Scientist: The target is an Lrp/AsnC family transcriptional regulator from Pseudomonadota: MKPVPLSPADIQILTHLQSDPRMSMAALAEATHSSQSPCWRRVKRLEESGVISGYSLELDRKALGLGIDAFVYVKISSHREQDAVEFENAVKTVDQVLSCFILSGIEDYLLRVVATDLDSFAMFSRKRLATLPHVREVRSAFVMHTIKDSHQLPLPD

The starting minibinder is: GRKKYNAEQRAALREAFYVYLRAQSRKIQGNDRFIFPMDQMVDLIDEFLDQYEEADRTGRLAEYVEEIARQ

Colleague: All structures and binding outcomes here are computed predictions, not measurements.

Scientist: What happens with binder mutations F17L and Y18V? In the first helix, F17 rests against target L118 and F142, and Y18 against F142 and M144.

Colleague: That mutant ranks far lower than the start, which remains the parent sequence. It has no reliable placement on the target. Smaller aliphatic side chains may be unable to cover this hydrophobic patch as the rings do.

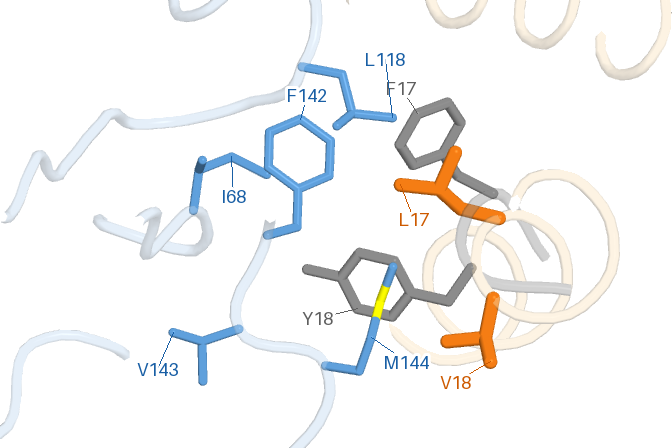
F17L and Y18V near target L118, F142 and M144, with old side chains gray, new ones orange and target residues blue. Each close-up shows one of several predicted models, with close polar atoms joined by dashes; the discussion ignores those that don't recur across predictions.

Scientist: And F17L with F34R, replacing a loop ring that touches target M144?

Colleague: It scores far below the parent sequence, and its position is uncertain. Losing two aromatic contacts while putting a charge by a methionine is a plausible cause.

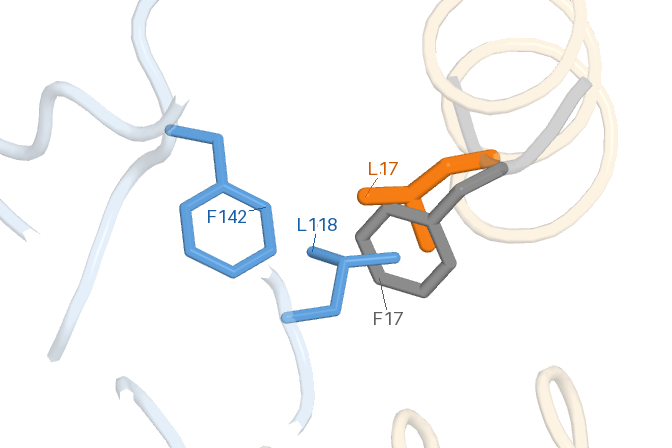
F17L beside target L118 and F142.

Scientist: What about F17H with F36Y? In the binder's loop, F36 makes a backbone hydrogen bond with the backbone of target S140.

Colleague: The pair is expected to hurt, and no clear binding arrangement emerges. Tyrosine can make the same backbone bond, so I suspect the more polar histidine, though neither mutation is tested alone.

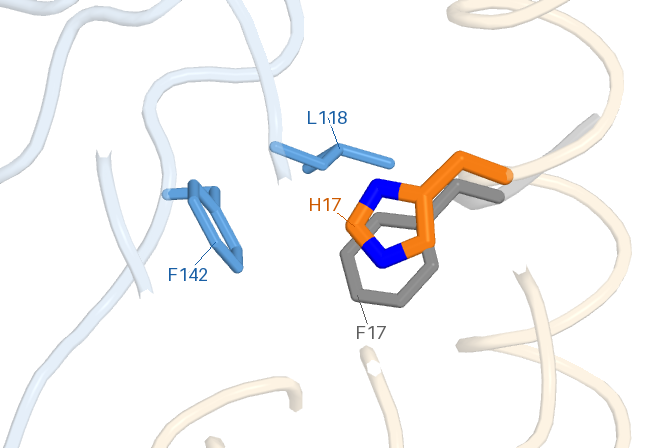
F17H with target L118 and F142.

Scientist: In the first helix, R10 grazes target D117 and L13 sits against L118. How do R10L and L13Q fare?

Colleague: They are predicted to strengthen binding greatly, and this mutant becomes the parent sequence. L10 settles against target D117, while Q13 only skims L118. Moving the leucine about one turn along the helix may seat it better, but the credit belongs to the pair.

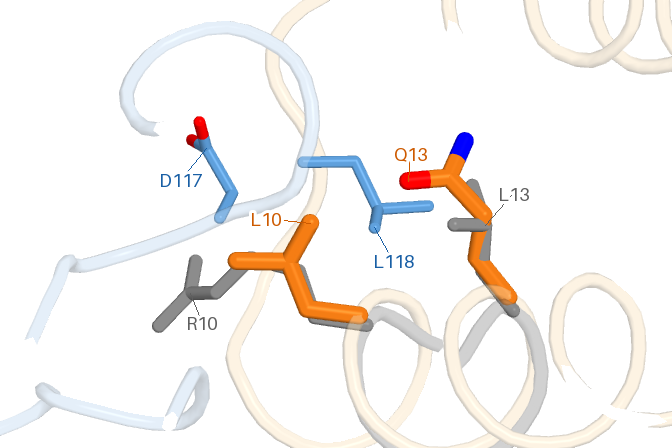
R10L and L13Q next to target D117 and L118.

Scientist: From there, what about Y18N and F48D? Y18 covers target F142 and M144, and F48, in the second helix, meets L118.

Colleague: This ranks far lower than the new parent sequence, with no dependable pose. Small polar or charged groups probably make poor substitutes for rings on that nonpolar surface.

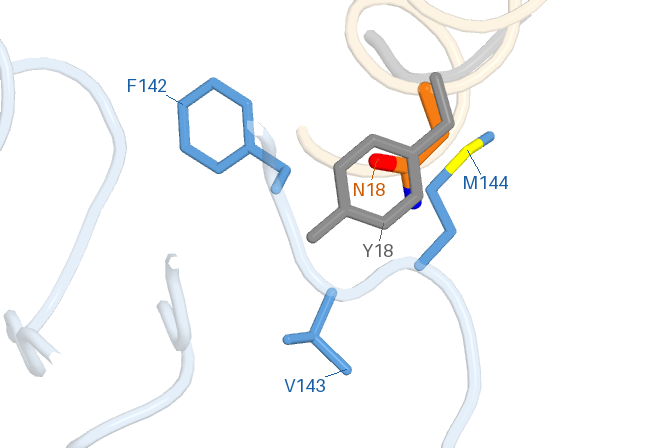
Y18N, overlaid on the parent sequence's pose, near target F142, V143 and M144.

Scientist: Suppose F36Q, at the backbone link to target S140, comes with I45K. In the second helix, I45 nestles among target L118, F121, A122 and F142.

Colleague: That is predicted to diminish binding sharply, and the binder cannot be placed with confidence. Burying lysine's charge there is likely costly, and losing the loop's ring may add to it.

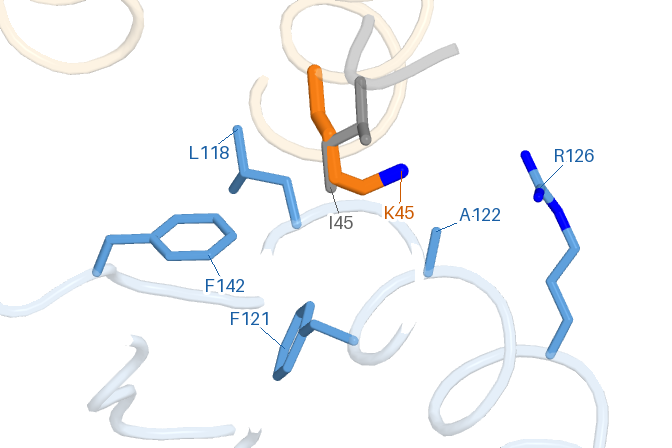
I45K among target L118, F121, A122 and F142.

Scientist: How about R2M and L49G? R2, near the binder's N-terminus, forms a salt bridge with target D119, and L49, in the second helix, touches L118 and D119.

Colleague: The mutant scores far below the parent sequence. Neither new residue keeps a steady contact, binder L10 leaves target D117, and binder E53 comes near the like-charged target D119. Glycine may also loosen the helix.

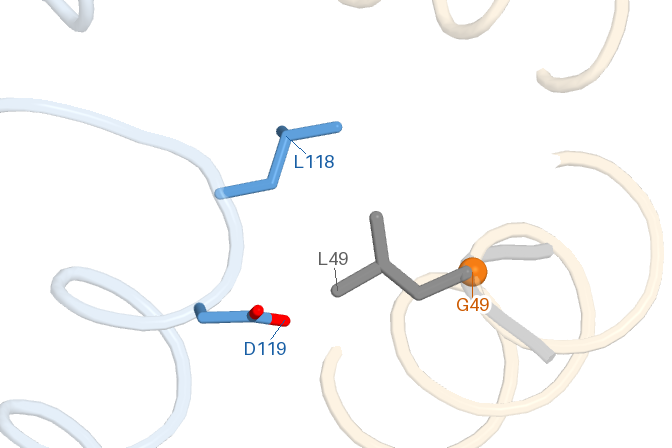
L49G by target L118 and D119.

Scientist: R14, in the first helix, lies against target G67 and I68 and hydrogen-bonds to the G67 backbone. What if R14L joins Y18E, which replaces the ring over target F142 and M144?

Colleague: Together they are expected to hurt badly. L14 touches target I68 and L118 but lacks the hydrogen bond. E18 keeps target M144 and bonds to H145 but loses F142, and binder L10 loses its contact too. The new interactions apparently cannot replace the old.

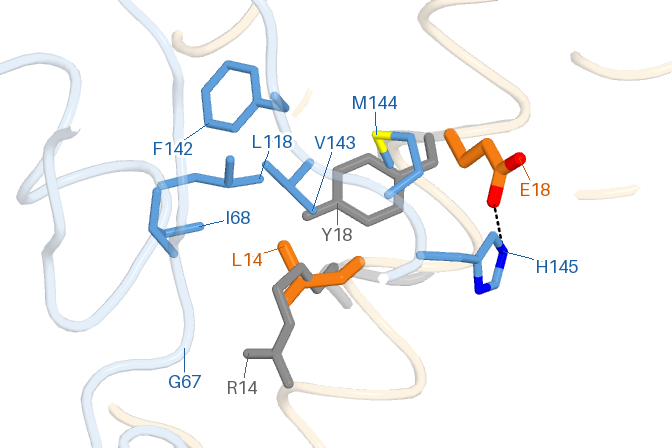
R14L and Y18E with target G67, I68, L118, F142, M144 and H145.

Scientist: And P37E with L49Y? The loop proline brushes target V138 and R139, while L49 leans on L118 and D119.

Colleague: It ranks far lower. E37 makes only glancing contacts, and Y49 keeps both neighbors and adds a hydrogen bond to the target D119 backbone. However, binder R2, L10 and I45 lose their packing against target D119, D117 and F142, respectively. The bulkier tyrosine may be shifting the binder.

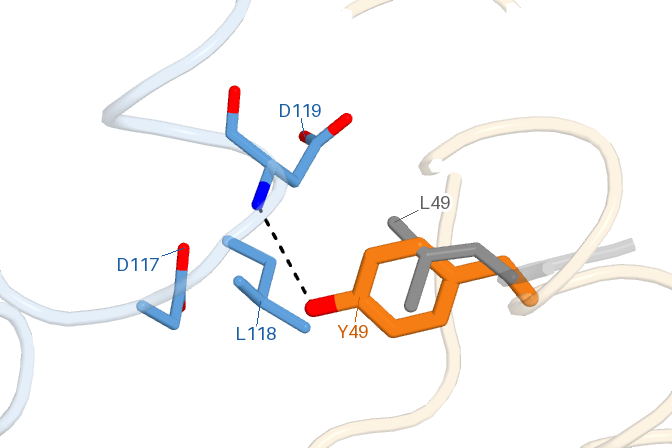
L49Y alongside target D117, L118 and D119.

Scientist: What do F17D and I35E do? F17 faces target L118 and F142, and loop residue I35 lies across Y73, R139 and A141.

Colleague: They are predicted to weaken binding severely, leaving no trustworthy pose. Glutamate could in principle pair with target R139, but stripping water from two acids at packing sites probably costs more.

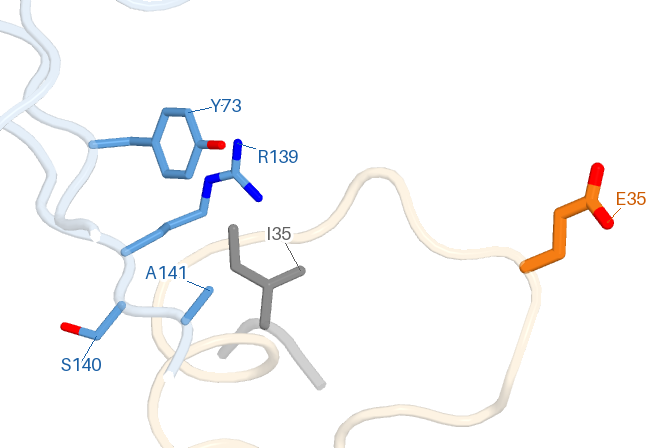
I35E, superimposed on the parent sequence's pose, near target Y73, R139 and A141.

Scientist: What about F17Q and L49F, at two positions touching target L118?

Colleague: This one scores far below the parent sequence, and its placement is unresolved. Glutamine may be too polar for its site, and phenylalanine too bulky for the other.

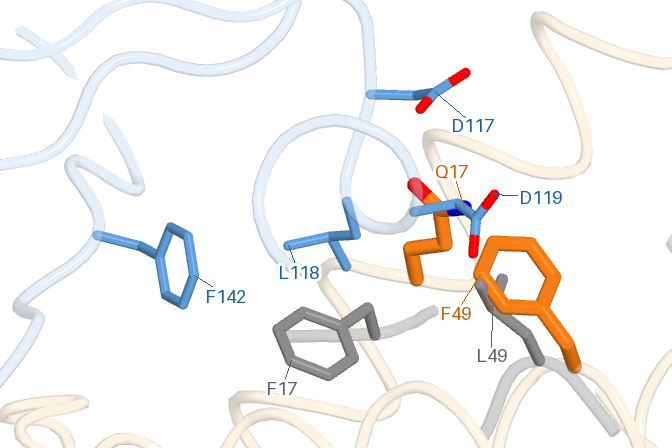
F17Q and L49F around target L118, D119 and F142.

Scientist: Take Y18E again, at target F142 and M144, now with I35V, which shortens the side chain on Y73, R139 and A141.

Colleague: The mutant ranks lower. E18 loses target F142 and V35 loses Y73, although binder L21 picks up target M144. Thinner packing at both sites is the likely reason.

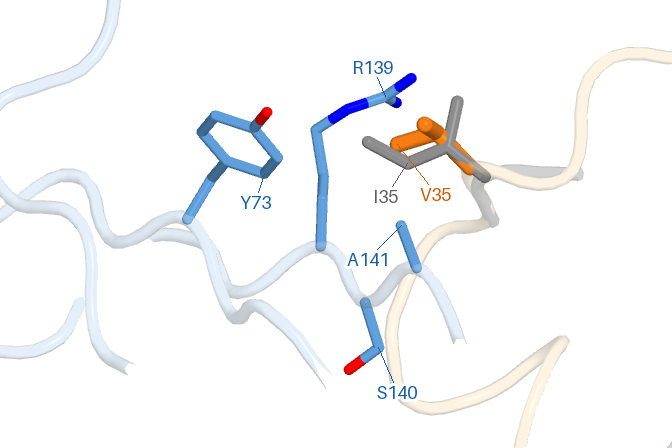
I35V facing target Y73, R139 and A141.

Scientist: And F17V with F48N, replacing two rings that meet target L118?

Colleague: Those are predicted to diminish binding greatly, with no convincing bound arrangement. Valine is still hydrophobic, so size may matter at 17, but the polar N48 could also be responsible.

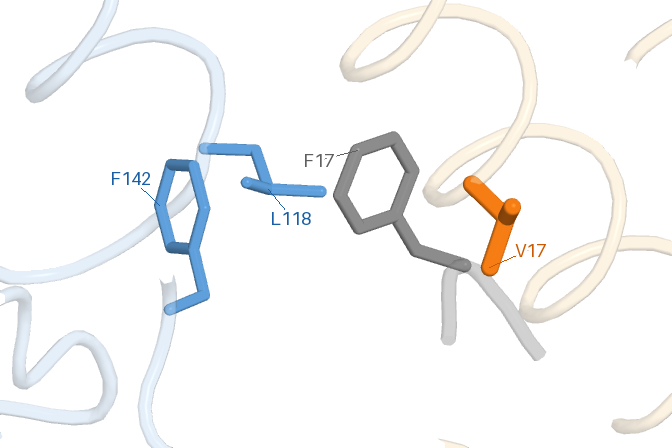
F17V near target L118 and F142.

Scientist: How do R14N and F34W compare? R14 contacts target G67 and I68, and F34 contacts M144.

Colleague: They score below the parent sequence. N14 retains the hydrogen bond to target G67 but no longer packs against it or I68, while W34 still touches M144. Arginine's long chain may matter beyond its bond, or tryptophan may fit the loop less well.

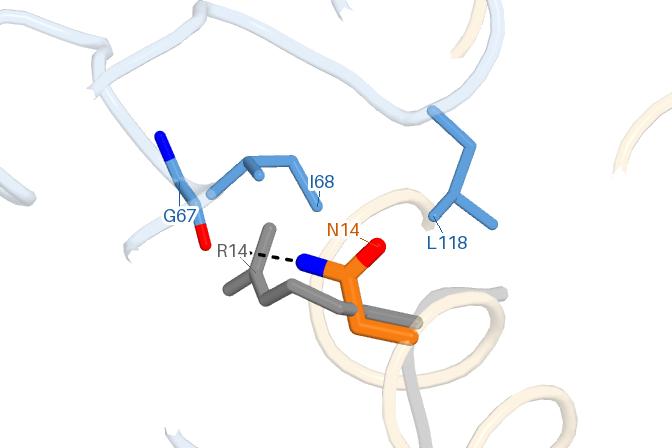
R14N beside target G67, I68 and L118.

Scientist: What of I35A and I45E? I35 spans target Y73, R139 and A141, and I45 sits in the cluster around L118 and F121.

Colleague: The combination is expected to hurt a great deal. A35 trades its packing for a backbone hydrogen bond to target R139. E45 bonds to the target A122 backbone but loses L118 and F121, and binder Y18 gains a bond to the target V143 backbone. These bonds seem a poor exchange for hydrophobic packing.

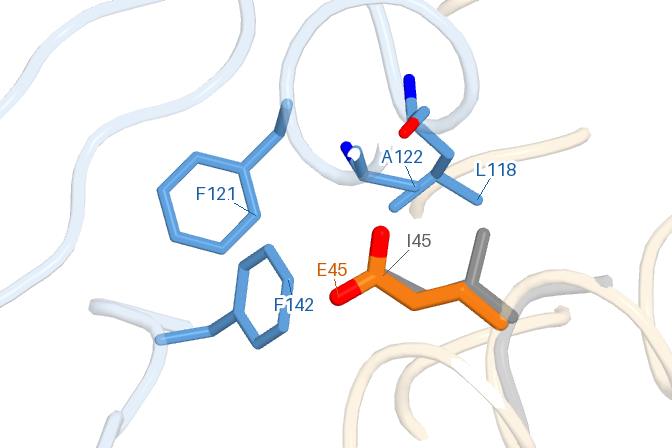
I45E amid target L118, F121, A122 and F142.

Scientist: And R14I, at the hydrogen bond to target G67, with L49F, next to L118 and D119?

Colleague: That mutant ranks far lower and has no reliable pose. Isoleucine's side chain cannot donate the bond, and a ring at 49 may again crowd its neighbors.

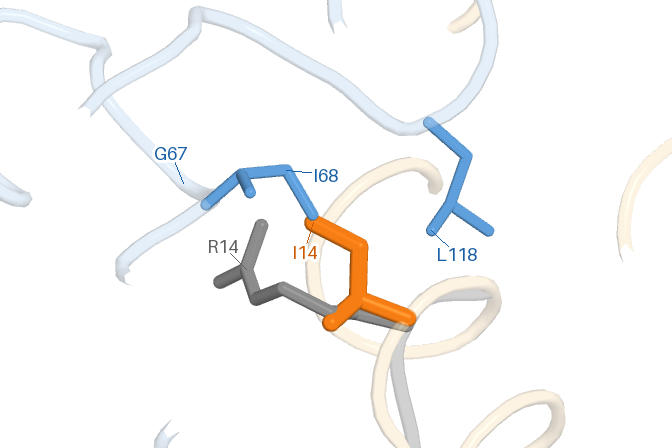
R14I with target G67, I68 and L118.

Scientist: What about F34A and P37D in the loop? F34 rests on target M144, and P37 lightly touches V138 and R139.

Colleague: They are predicted to boost binding greatly, and both enter the parent sequence. A34 only skims target S140, A141 and M144, and D37 grazes V138 and R139. Binder L21 gains contact with target F142 as binder I45 loses it. These contacts don't explain the gain, though an acid near target R139 or a reshaped loop might contribute.

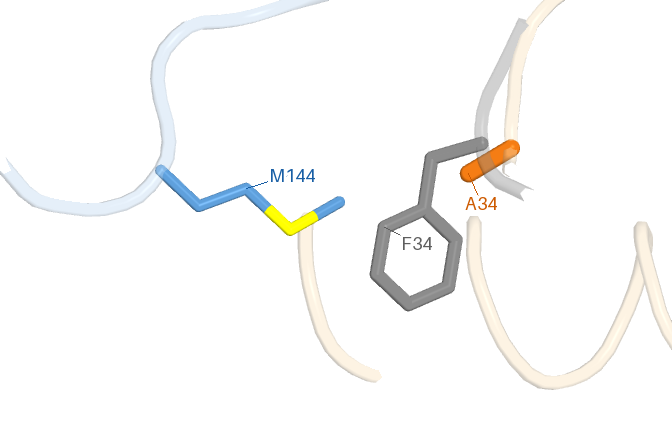
F34A next to target M144.

Scientist: Which design ranks highest overall?

Colleague: The one carrying R10L, L13Q, F34A and P37D, which scores far above the start and has a confidently predicted interface: GRKKYNAEQLAAQREAFYVYLRAQSRKIQGNDRAIFDMDQMVDLIDEFLDQYEEADRTGRLAEYVEEIARQ

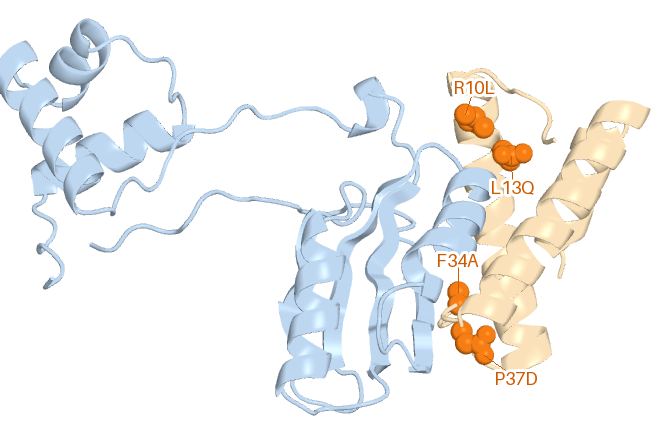
The whole final complex, with the target pale blue, the binder pale orange and side chains that differ from the start as orange spheres.

Scientist: So what does this target want from a binder?

Colleague: The predictions favor hydrophobic cover over target L118, F121, F142 and M144, using aromatic rings at binder positions 17, 18 and 48 and aliphatic side chains at 21, 45 and 49. Binder F36 and M38 pair their backbones with target S140 and V138, while binder I35 reaches target Y73. Arginine suits binder position 2, for a salt bridge to target D119, and position 14, for packing and a hydrogen bond at target G67. In the binder, L10 with Q13 and A34 with D37 are favored as pairs.

Because the mutations all come in pairs, single-position preferences remain inferences. Still, the predictions disfavor mutants that shrink the binder's rings at 17, 18 or 48 or make them polar, put a charge at 45, or place glycine or a ring at 49, even when new hydrogen bonds appear.